Nanobody designs against an SRPBCC domain-containing protein

The target was an SRPBCC domain-containing protein from Bacteroidota: MKIPDKPVGLTKDAGWQFGLRKTVPYSLEAVWDFLFSAEGLKHWLGALEEELEIKKPFKTNEGVEGMIRLLTPYSHVRMSWKKNGWENISTVQVRVLNNGEKTTISFHHEKLLNEQQREEVQEYWNEKMTALETALAKTFEPK

The starting nanobody, numbered sequentially along its chain, was: EVQLVESGGGLVQAGGSLRLSCVASGITGKSPSWAWYRQPPGNERDWVATIYLAIRSYADSVKGRFTVSRDNAKNTLYLQMNSLEPEDTATYYCWDLTYRIWGQGTLVTVSS

In silico complex, binder last:
Amino acid sequence: MKIPDKPVGLTKDAGWQFGLRKTVPYSLEAVWDFLFSAEGLKHWLGALEEELEIKKPFKTNEGVEGMIRLLTPYSHVRMSWKKNGWENISTVQVRVLNNGEKTTISFHHEKLLNEQQREEVQEYWNEKMTALETALAKTFEPK
Amino acid sequence: EVQLVESGGGLVQAGGSLRLSCVASGITGKSPSWAWYRQPPGNERDWVATIYLAIRSYADSVKGRFTVSRDNAKNTLYLQMNSLEPEDTATYYCWDLTYRIWGQGTLVTVSS
Repeated sequence: MKIPDKPVGLTKDAGWQFGLRKTVPYSLEAVWDFLFSAEGLKHWLGALEEELEIKKPFKTNEGVEGMIRLLTPYSHVRMSWKKNGWENISTVQVRVLNNGEKTTISFHHEKLLNEQQREEVQEYWNEKMTALETALAKTFEPK
Repeated sequence: EVQLVESGGGLVQAGGSLRLSCVASGITGKSPSWAWYRQPPGNERDWVATIYLAIRSYADSVKGRFTVSRDNAKNTLYLQMNSLEPEDTATYYCWDLTYRIWGQGTLVTVSS
């Protein structure tokens, strides 16, 4: 794969955090390719007004502002994430992991300001994971 | 057999625009990653832009001037080049990372 960034640096401060994992019965390559396809991005990142570009700020129709800081193909992405109305910028990591012939999708959200923000993203990511599971099924399973 | 064929090169004055195309033939699956490279006369081949699924990246020297895009129905990769400068003069190649193949190149000459 030609987009070759090595993992760089560790975040210095995790803050309040939320994590969510789900194992789906598809190969890692298939899941990763879907997550970063135009269709897949709509389900978890949101609909974008402009083309997604590494290290370029984006804004979704749901009012999320962010920027991809690091993309390691078939492994993970790290990005900044700020919901409309927040005074702080948080960090999201999306990772895929082999689990036999299946794949675990992991969302990890850190640098949340307080418990209220953690509760907001918990609800948000649960909805997105459900949408992803449905979309993956429609894509890879016949009828 | 898999082939990549670039087209759209030519002579253009500085400040002008060109749109390059790279058509893939013989491919039954879609490559997740395609790239444009360029080789200035007498120099090594330099990376220009990559499209990876729905994500794009660009060399600093072309950011804001060049746009990569793809049309999966036509198995075609595009490079829209605006505000061309003499330093953009090169043979432009497309590269398919999945099949590890190069096209034969298309020459772009930017005159001052």

Every structure and every effect on binding described here came from computation, and none was measured.

The first design changed the binder's Ser33 to Asp, Leu53 to Phe and Ile55 to Leu, and its predicted affinity stood below that of the starting design. In CDR2, Leu53 had rested against the target's Asp33 and Phe36, and Ile55 against the target's Phe36, Leu52 and Ile54. Ser33, in CDR1, had made no lasting contact. The variant could not be placed reliably, so no new contacts explained the loss, and the starting sequence remained the working design.

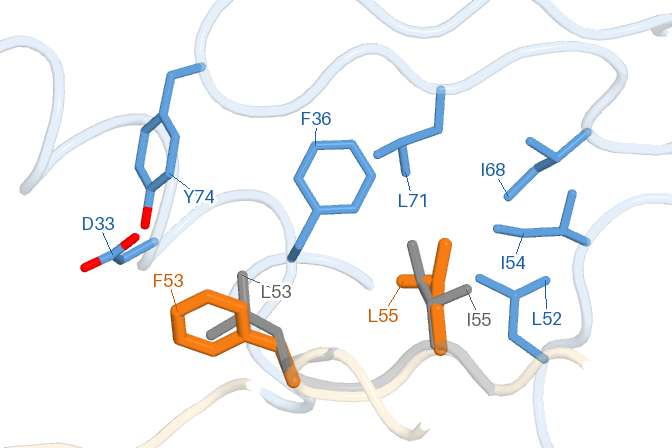
Ile55 to Leu and Leu53 to Phe near the target's Asp33, Phe36 and Ile54, with old side chains gray, new ones orange and target residues blue. Dashes in these pictures mark polar contacts in a single prediction; the text goes by what most predictions agree on, which may be fewer bonds.

Once Pro32 to Met and Ala54 to Met were in the sequence, predicted affinity was about unchanged. Met32 lay against the target's Asp33, where proline had only grazed the target's Tyr74. Met54 kept alanine's backbone hydrogen bond to the target's Phe36 and its packing on Ser37 and Ala38. It also reached the target's Leu41 and Glu51 and made a backbone bond to Leu52. There seemed to be room for a longer side chain, but the extra contacts brought no clear gain, and neither change was kept.

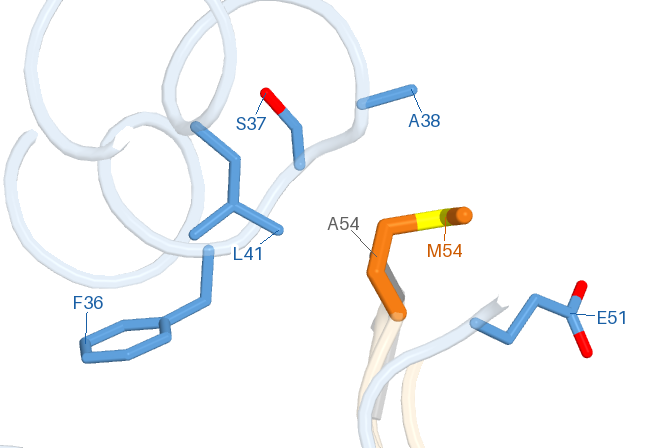
Ala54 to Met beside the target's Phe36, Ser37, Ala38, Leu41 and Glu51.

Ile55 to Val with Arg56 to Leu amounted to a large upgrade in predicted binding. Val55 still touched the target's Phe36 and Ile54, and exchanged Leu52 for Leu71. Leu56 gave up arginine's salt bridge to the target's Glu51 but packed against both Glu51 and Glu53, retaining the backbone hydrogen bonds to Leu52 and Ile54. Exposed salt bridges often contribute little, and leucine may have done more by covering the glutamates' nonpolar stems, though the two changes were not separated. This became the working design.

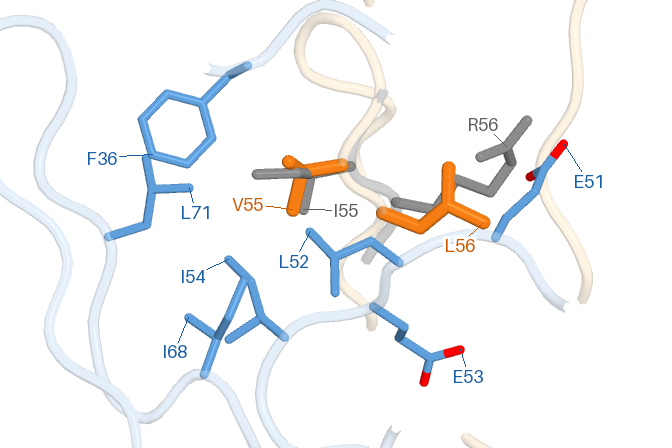
Ile55 to Val and Arg56 to Leu among the target's Phe36, Glu51 to Ile54, and Leu71.

With Thr28 to Asp, Tyr52 to His and Ala54 to Gln, the next design was expected to bind more tightly than the working design. His52 preserved tyrosine's hydrogen bond to the target's Trp32 and its contact with Pro73, while trading Leu71 for Tyr74. Gln54 kept alanine's contacts and added packing on the target's Phe36 and Leu41, and the binder's Val55 picked up the target's Leu52. Position 28, in CDR1, stayed clear of the target. A smaller ring at 52 and a longer reach at 54 could each have improved the fit. All three changes were carried forward.

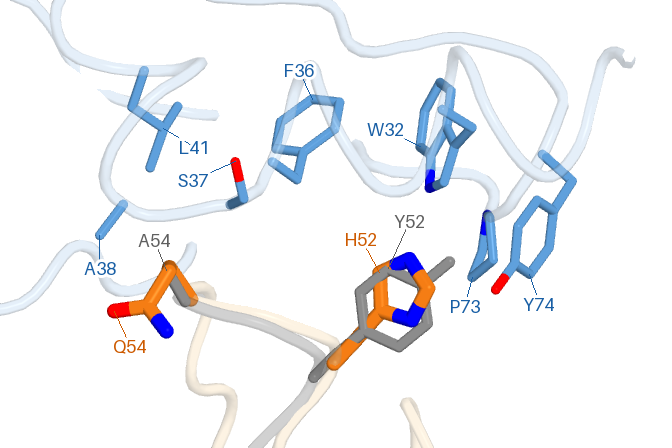
Ala54 to Gln and Tyr52 to His with the target's Trp32, Phe36, Leu41, Pro73 and Tyr74.

When His52 was changed back to Tyr and Leu97 to Asn, predicted binding went down sharply. Tyrosine still hydrogen-bonded to the target's Trp32 and touched Pro73, but lay against Leu71 instead of Tyr74. Position 97, in CDR3, had no steady contact in either form. The larger ring was the more obvious suspect, although an indirect effect from CDR3 remained possible. The working design was retained.

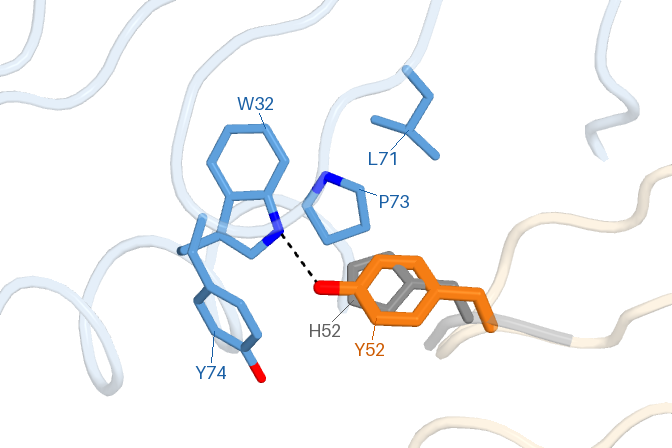
His52 to Tyr near the target's Trp32, Leu71, Pro73 and Tyr74.

Swapping Val55 to Leu, Ser57 to His and Tyr58 to Leu left a weaker predicted binder. Leu55 reached the target's Ile68 and lost Ile54, while keeping Phe36, Leu52 and Leu71. His57 touched the target's Ile54 as serine had, and Leu58 touched its Glu53 as tyrosine had. Leucine may have fitted the hydrophobic patch less neatly than valine, or covered the glutamate less well than a flat ring. The changes were dropped.

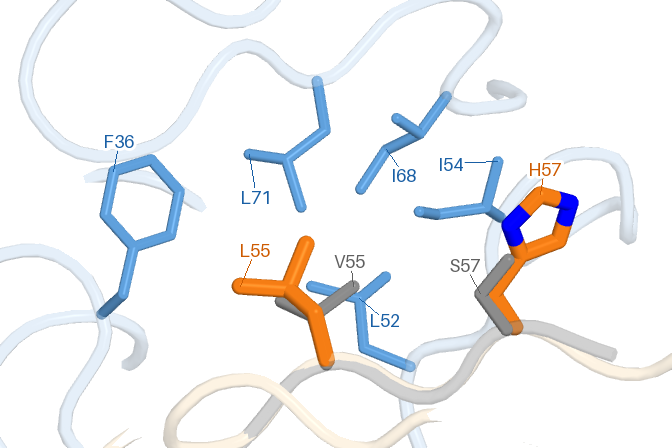
Val55 to Leu and Ser57 to His by the target's Phe36, Leu52, Ile54, Ile68 and Leu71.

After His52 to Tyr, Leu53 to Ser and Val55 to Pro, computed affinity stood far below that of the working design. No dependable pose emerged. Serine would have removed most of the nonpolar surface facing the target's Phe36, and proline could have distorted the backbone next to the binder's hydrogen-bonding residues 54 and 56. These were only chemical inferences, and the design was set aside.

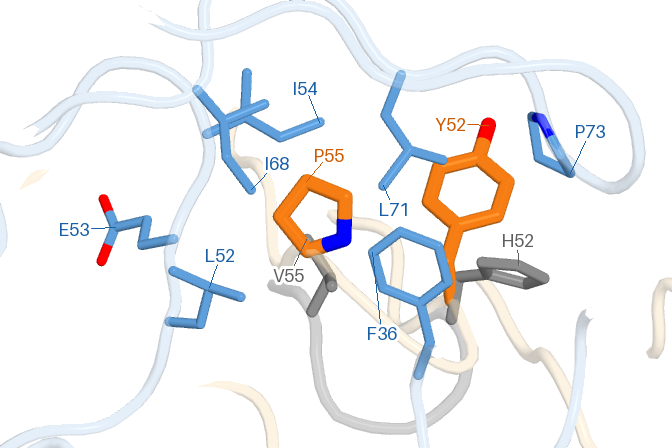
His52 to Tyr and Val55 to Pro, laid onto the earlier design's pose, near the target's Phe36, Ile54, Leu71 and Pro73.

With Leu53 to Phe, Ser57 to Asn and Tyr58 to Ile in place, predicted affinity was much lower. Each new side chain kept its predecessor's partners on the target: Asp33 and Phe36 for Phe53, Ile54 for Asn57, and Glu53 for Ile58. However, the binder's His52 gained the target's Leu71, while its Gln54 lost the backbone bond to Phe36 and the packing on Phe36 and Ser37. The bulkier ring at 53 may have levered its neighbor off the target helix. Nothing was kept.

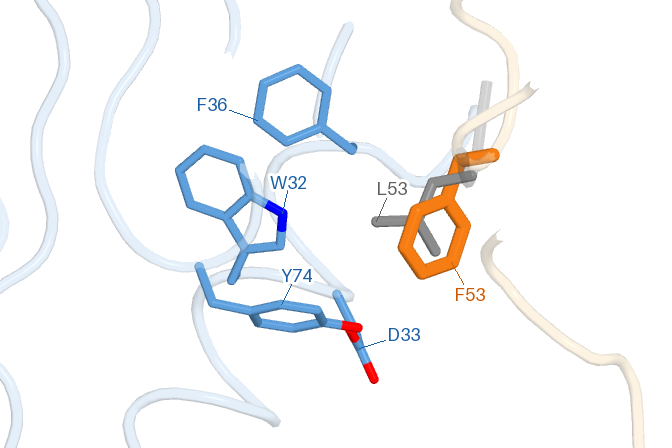
Leu53 to Phe beside the target's Trp32, Asp33, Phe36 and Tyr74.

The combination of Lys30 to Leu, His52 to Tyr and Leu53 to Tyr was a severe downgrade to modelled binding. Lys30, in CDR1, had not engaged the target, whereas His52 and Leu53 had met the target helix at Trp32, Asp33 and Phe36. Two adjacent tyrosines might have crowded that surface, but the predicted pose was too uncertain to tell. The working design stayed as it was.

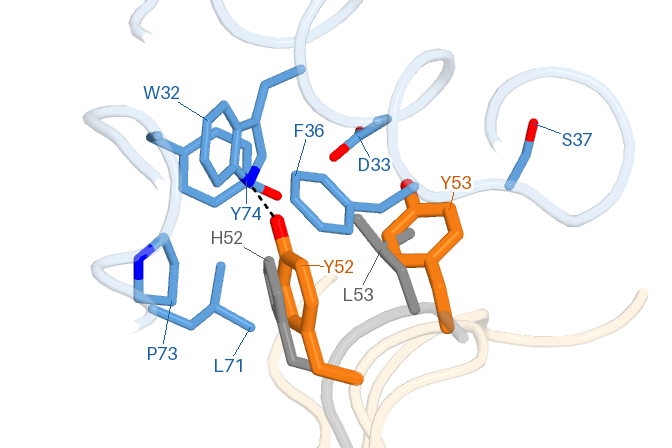
His52 to Tyr and Leu53 to Tyr near the target's Trp32, Asp33, Phe36 and Pro73.

A design carrying His52 to Leu, Val55 to Tyr and Leu56 to Trp was expected to bind far more weakly. It too lacked a trustworthy pose. Leucine could not have supplied histidine's side-chain hydrogen bond to the target's Trp32, and two large aromatics may have obstructed the close backbone pairing with the target's Leu52 and Ile54. It was not pursued.

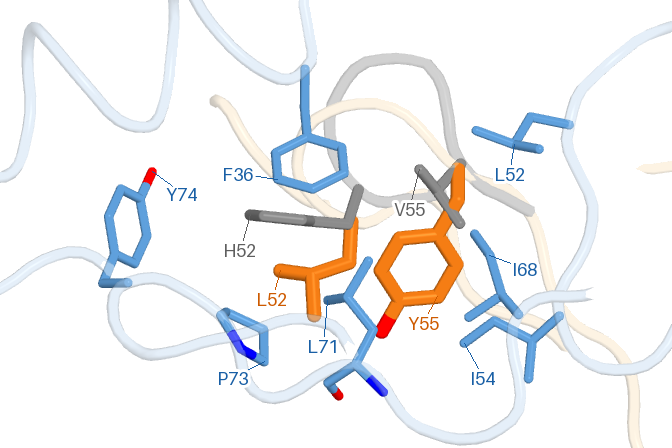
Val55 to Tyr and His52 to Leu, laid onto the earlier design's pose, with the target's Phe36, Leu52, Ile54, Leu71 and Pro73.

On changing Trp34 to Met and His52 to Tyr, predicted binding fell steeply. Position 34, in CDR1, made no steady contact before or after. Tyr52 hydrogen-bonded to the target's Trp32 and packed on Trp32, Leu71 and Pro73, again leaving Tyr74. Seeing the same shift with a different accompanying change suggested that tyrosine suited this spot less well than histidine, even with the hydrogen bond intact. Both changes were discarded.

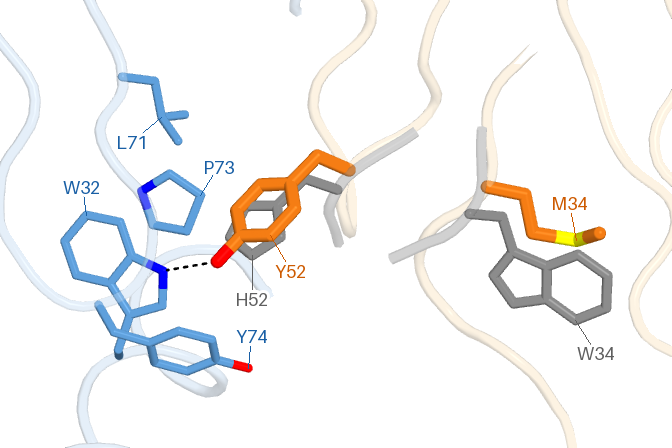
His52 to Tyr and Trp34 to Met, with the target's Trp32, Leu71, Pro73 and Tyr74.

Exchanging His52 to Phe and Leu53 to Val produced a much weaker predicted binder. Phe52 packed on the target's Leu71 and Pro73, but lost Tyr74 and had no polar group to bond with Trp32. The shorter Val53 kept the target's Phe36 and touched Ser37 in place of Asp33. Both changes plausibly loosened the hold on the helix, and neither was adopted.

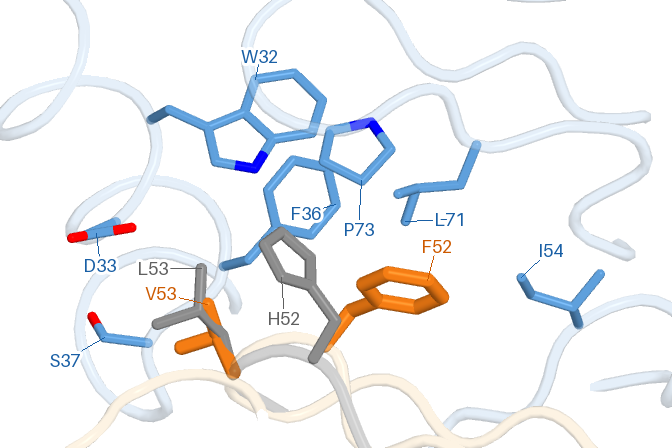
His52 to Phe and Leu53 to Val among the target's Trp32, Asp33, Phe36, Ser37, Leu71 and Pro73.

Following Leu53 to Tyr and Thr98 to Asn, predicted affinity stood well below that of the working design. Tyr53 kept leucine's packing and added a hydrogen bond to the target's Asp33, while Asn98, in CDR3, newly brushed the target's Tyr74. The binder's His52 gained the target's Leu71, and its Val55 gained Ile68. Yet its Gln54 lost the backbone bond to Phe36 and the packing on Phe36 and Ser37, just as with Phe53. The repetition suggested that a ring at 53 displaced the loop, and the design was dropped.

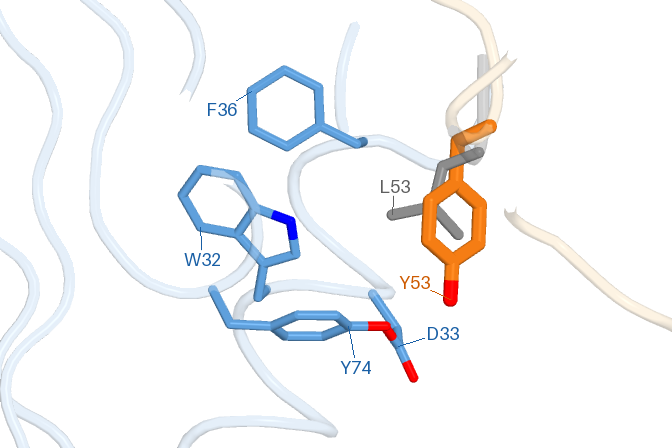
Leu53 to Tyr beside the target's Trp32, Asp33, Phe36 and Tyr74.

Once Pro32 to Tyr, Leu53 to Ser and Val55 to Thr were introduced, computed affinity was far lower. The nanobody took a different pose. Tyr32 lay on the target's Tyr74, which proline had only skimmed along with Asp33, but Ser53 and Thr55 had no steady contacts. Making both of these positions polar probably removed the hydrophobic grip around the target's Phe36. The working design was unchanged.

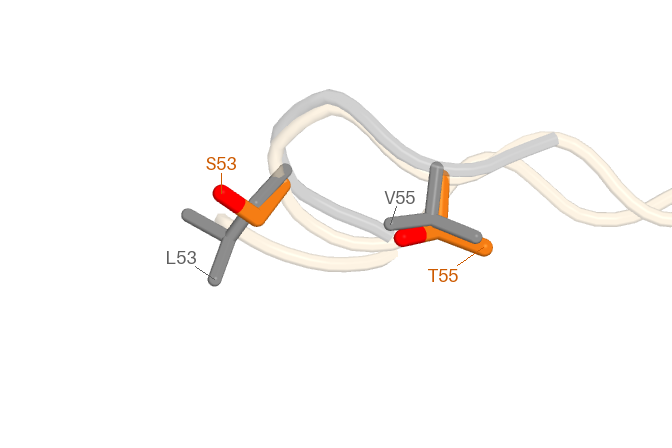
Val55 to Thr and Leu53 to Ser, with the old binder laid onto the new pose and no target residue close enough to draw.

Trp34 to Met together with Leu97 to Asn counted as an upgrade to predicted binding. Neither position touched the target steadily before or after, so contacts did not explain the gain; an effect on the nanobody's own loops was possible. Each change had earlier accompanied His52 to Tyr in a much poorer design, which now pointed more firmly to that tyrosine as the cause. This became the working design.

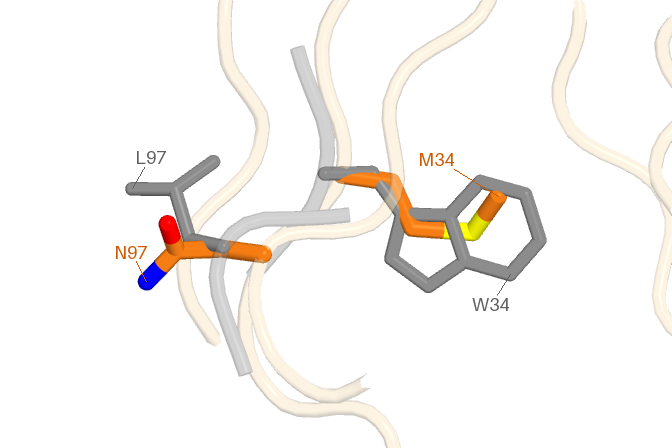
Trp34 to Met and Leu97 to Asn, with no target residue close enough to draw.

The design with Asn97 to Asp and Thr98 to Asn was expected to bind about as tightly as the working design. Both CDR3 positions remained off the target, consistent with their tolerating these polar replacements. The result also made Asn98 a less likely cause of the earlier loss alongside Tyr53. Neither change was carried forward.

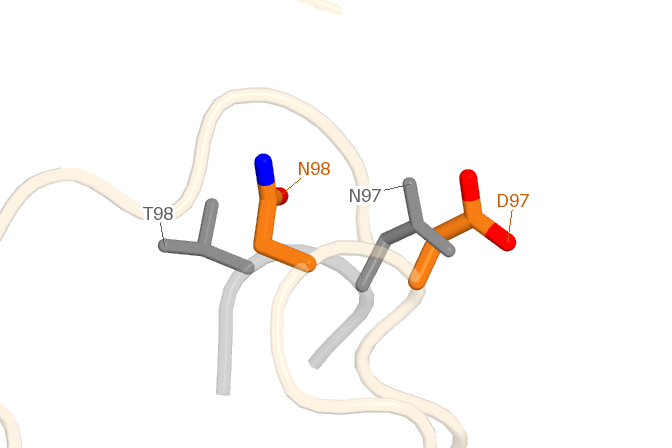
Asn97 to Asp and Thr98 to Asn, with no target residue near enough to be shown.

When Leu53 was changed to Arg and Leu56 to Phe, modelled binding went down. Arg53 kept leucine's packing and added both a salt bridge to the target's Asp33 and a hydrogen bond to its backbone. Phe56 reproduced leucine's contacts with the target's Glu51 to Ile54. The contacts therefore did not account for the decline, though stripping water from arginine and fixing its flexible chain may have cost more than the new bonds returned. Both leucines were retained.

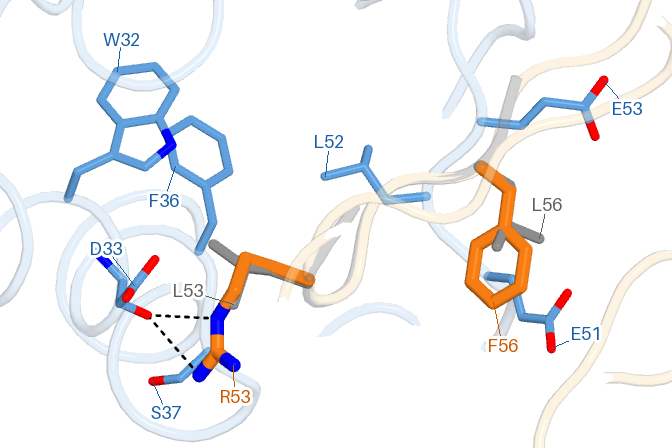
Leu56 to Phe and Leu53 to Arg near the target's Asp33, Phe36, Glu51 and Glu53.

Putting in His52 to Val, Leu53 to Trp and Leu56 to Ile left a far weaker predicted binder, with no credible pose. Valine lacked a side-chain partner for the target's Trp32, tryptophan may have been too bulky against its Asp33 and Phe36, and isoleucine moved a branch closer to the hydrogen-bonded backbone. Their contributions could not be separated, and none was kept.

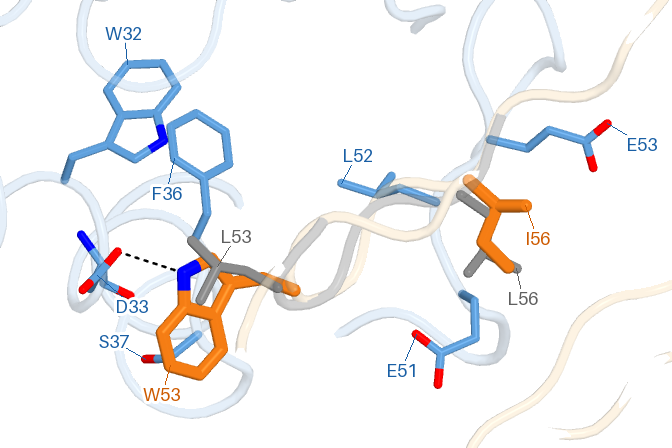
Leu53 to Trp and Leu56 to Ile by the target's Trp32, Asp33, Phe36, Glu51 and Glu53.

The best design overall carried Thr28 to Asp, Trp34 to Met, Tyr52 to His, Ala54 to Gln, Ile55 to Val, Arg56 to Leu and Leu97 to Asn. It had a confidently modelled interface and far better predicted binding than the start. Its sequence was: EVQLVESGGGLVQAGGSLRLSCVASGIDGKSPSMAWYRQPPGNERDWVATIHLQVLSYADSVKGRFTVSRDNAKNTLYLQMNSLEPEDTATYYCWDNTYRIWGQGTLVTVSS

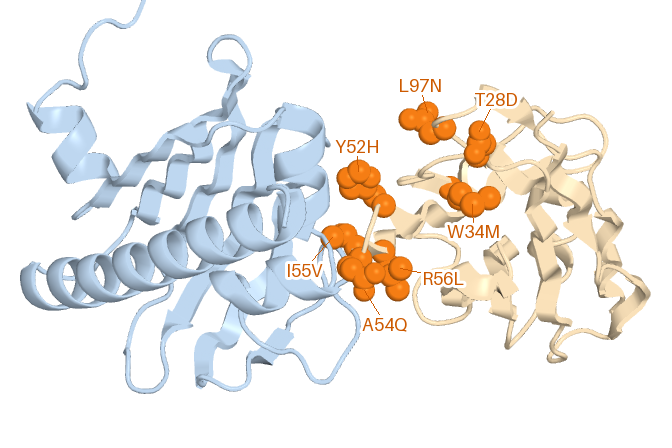
The final complex, with the target pale blue, the binder pale orange and the side chains that differ from the start as orange spheres.

The predictions favored an interface carried by CDR2 positions 52 to 58, although changes always came in groups and single-position preferences remained inferences. At 52 they favored histidine, a small polar ring bonded to the target's Trp32 and resting on Pro73 and Tyr74. At 53 they favored leucine against the target's Asp33 and Phe36, and every design replacing it fared worse. Position 54 accepted a long side chain, with glutamine reaching the target's Leu41 while its backbone bonded to Phe36.

Position 55 did best with compact, nonpolar valine among the target's Phe36, Leu52, Ile54 and Leu71. Position 56 did best with leucine over the target's Glu51 and Glu53, its backbone paired with Leu52 and Ile54. Ser57 and Tyr58 completed the contact at the target's Ile54 and Glu53, and Met34 with Asn97 helped from outside the interface. The predictions disfavored designs with larger rings or nonpolar residues at 52, aromatic or small residues at 53, and bulky, polar or proline replacements at 55. They also gave no support to pursuing salt bridges with the target's acidic residues at the expense of close nonpolar packing and backbone hydrogen bonds.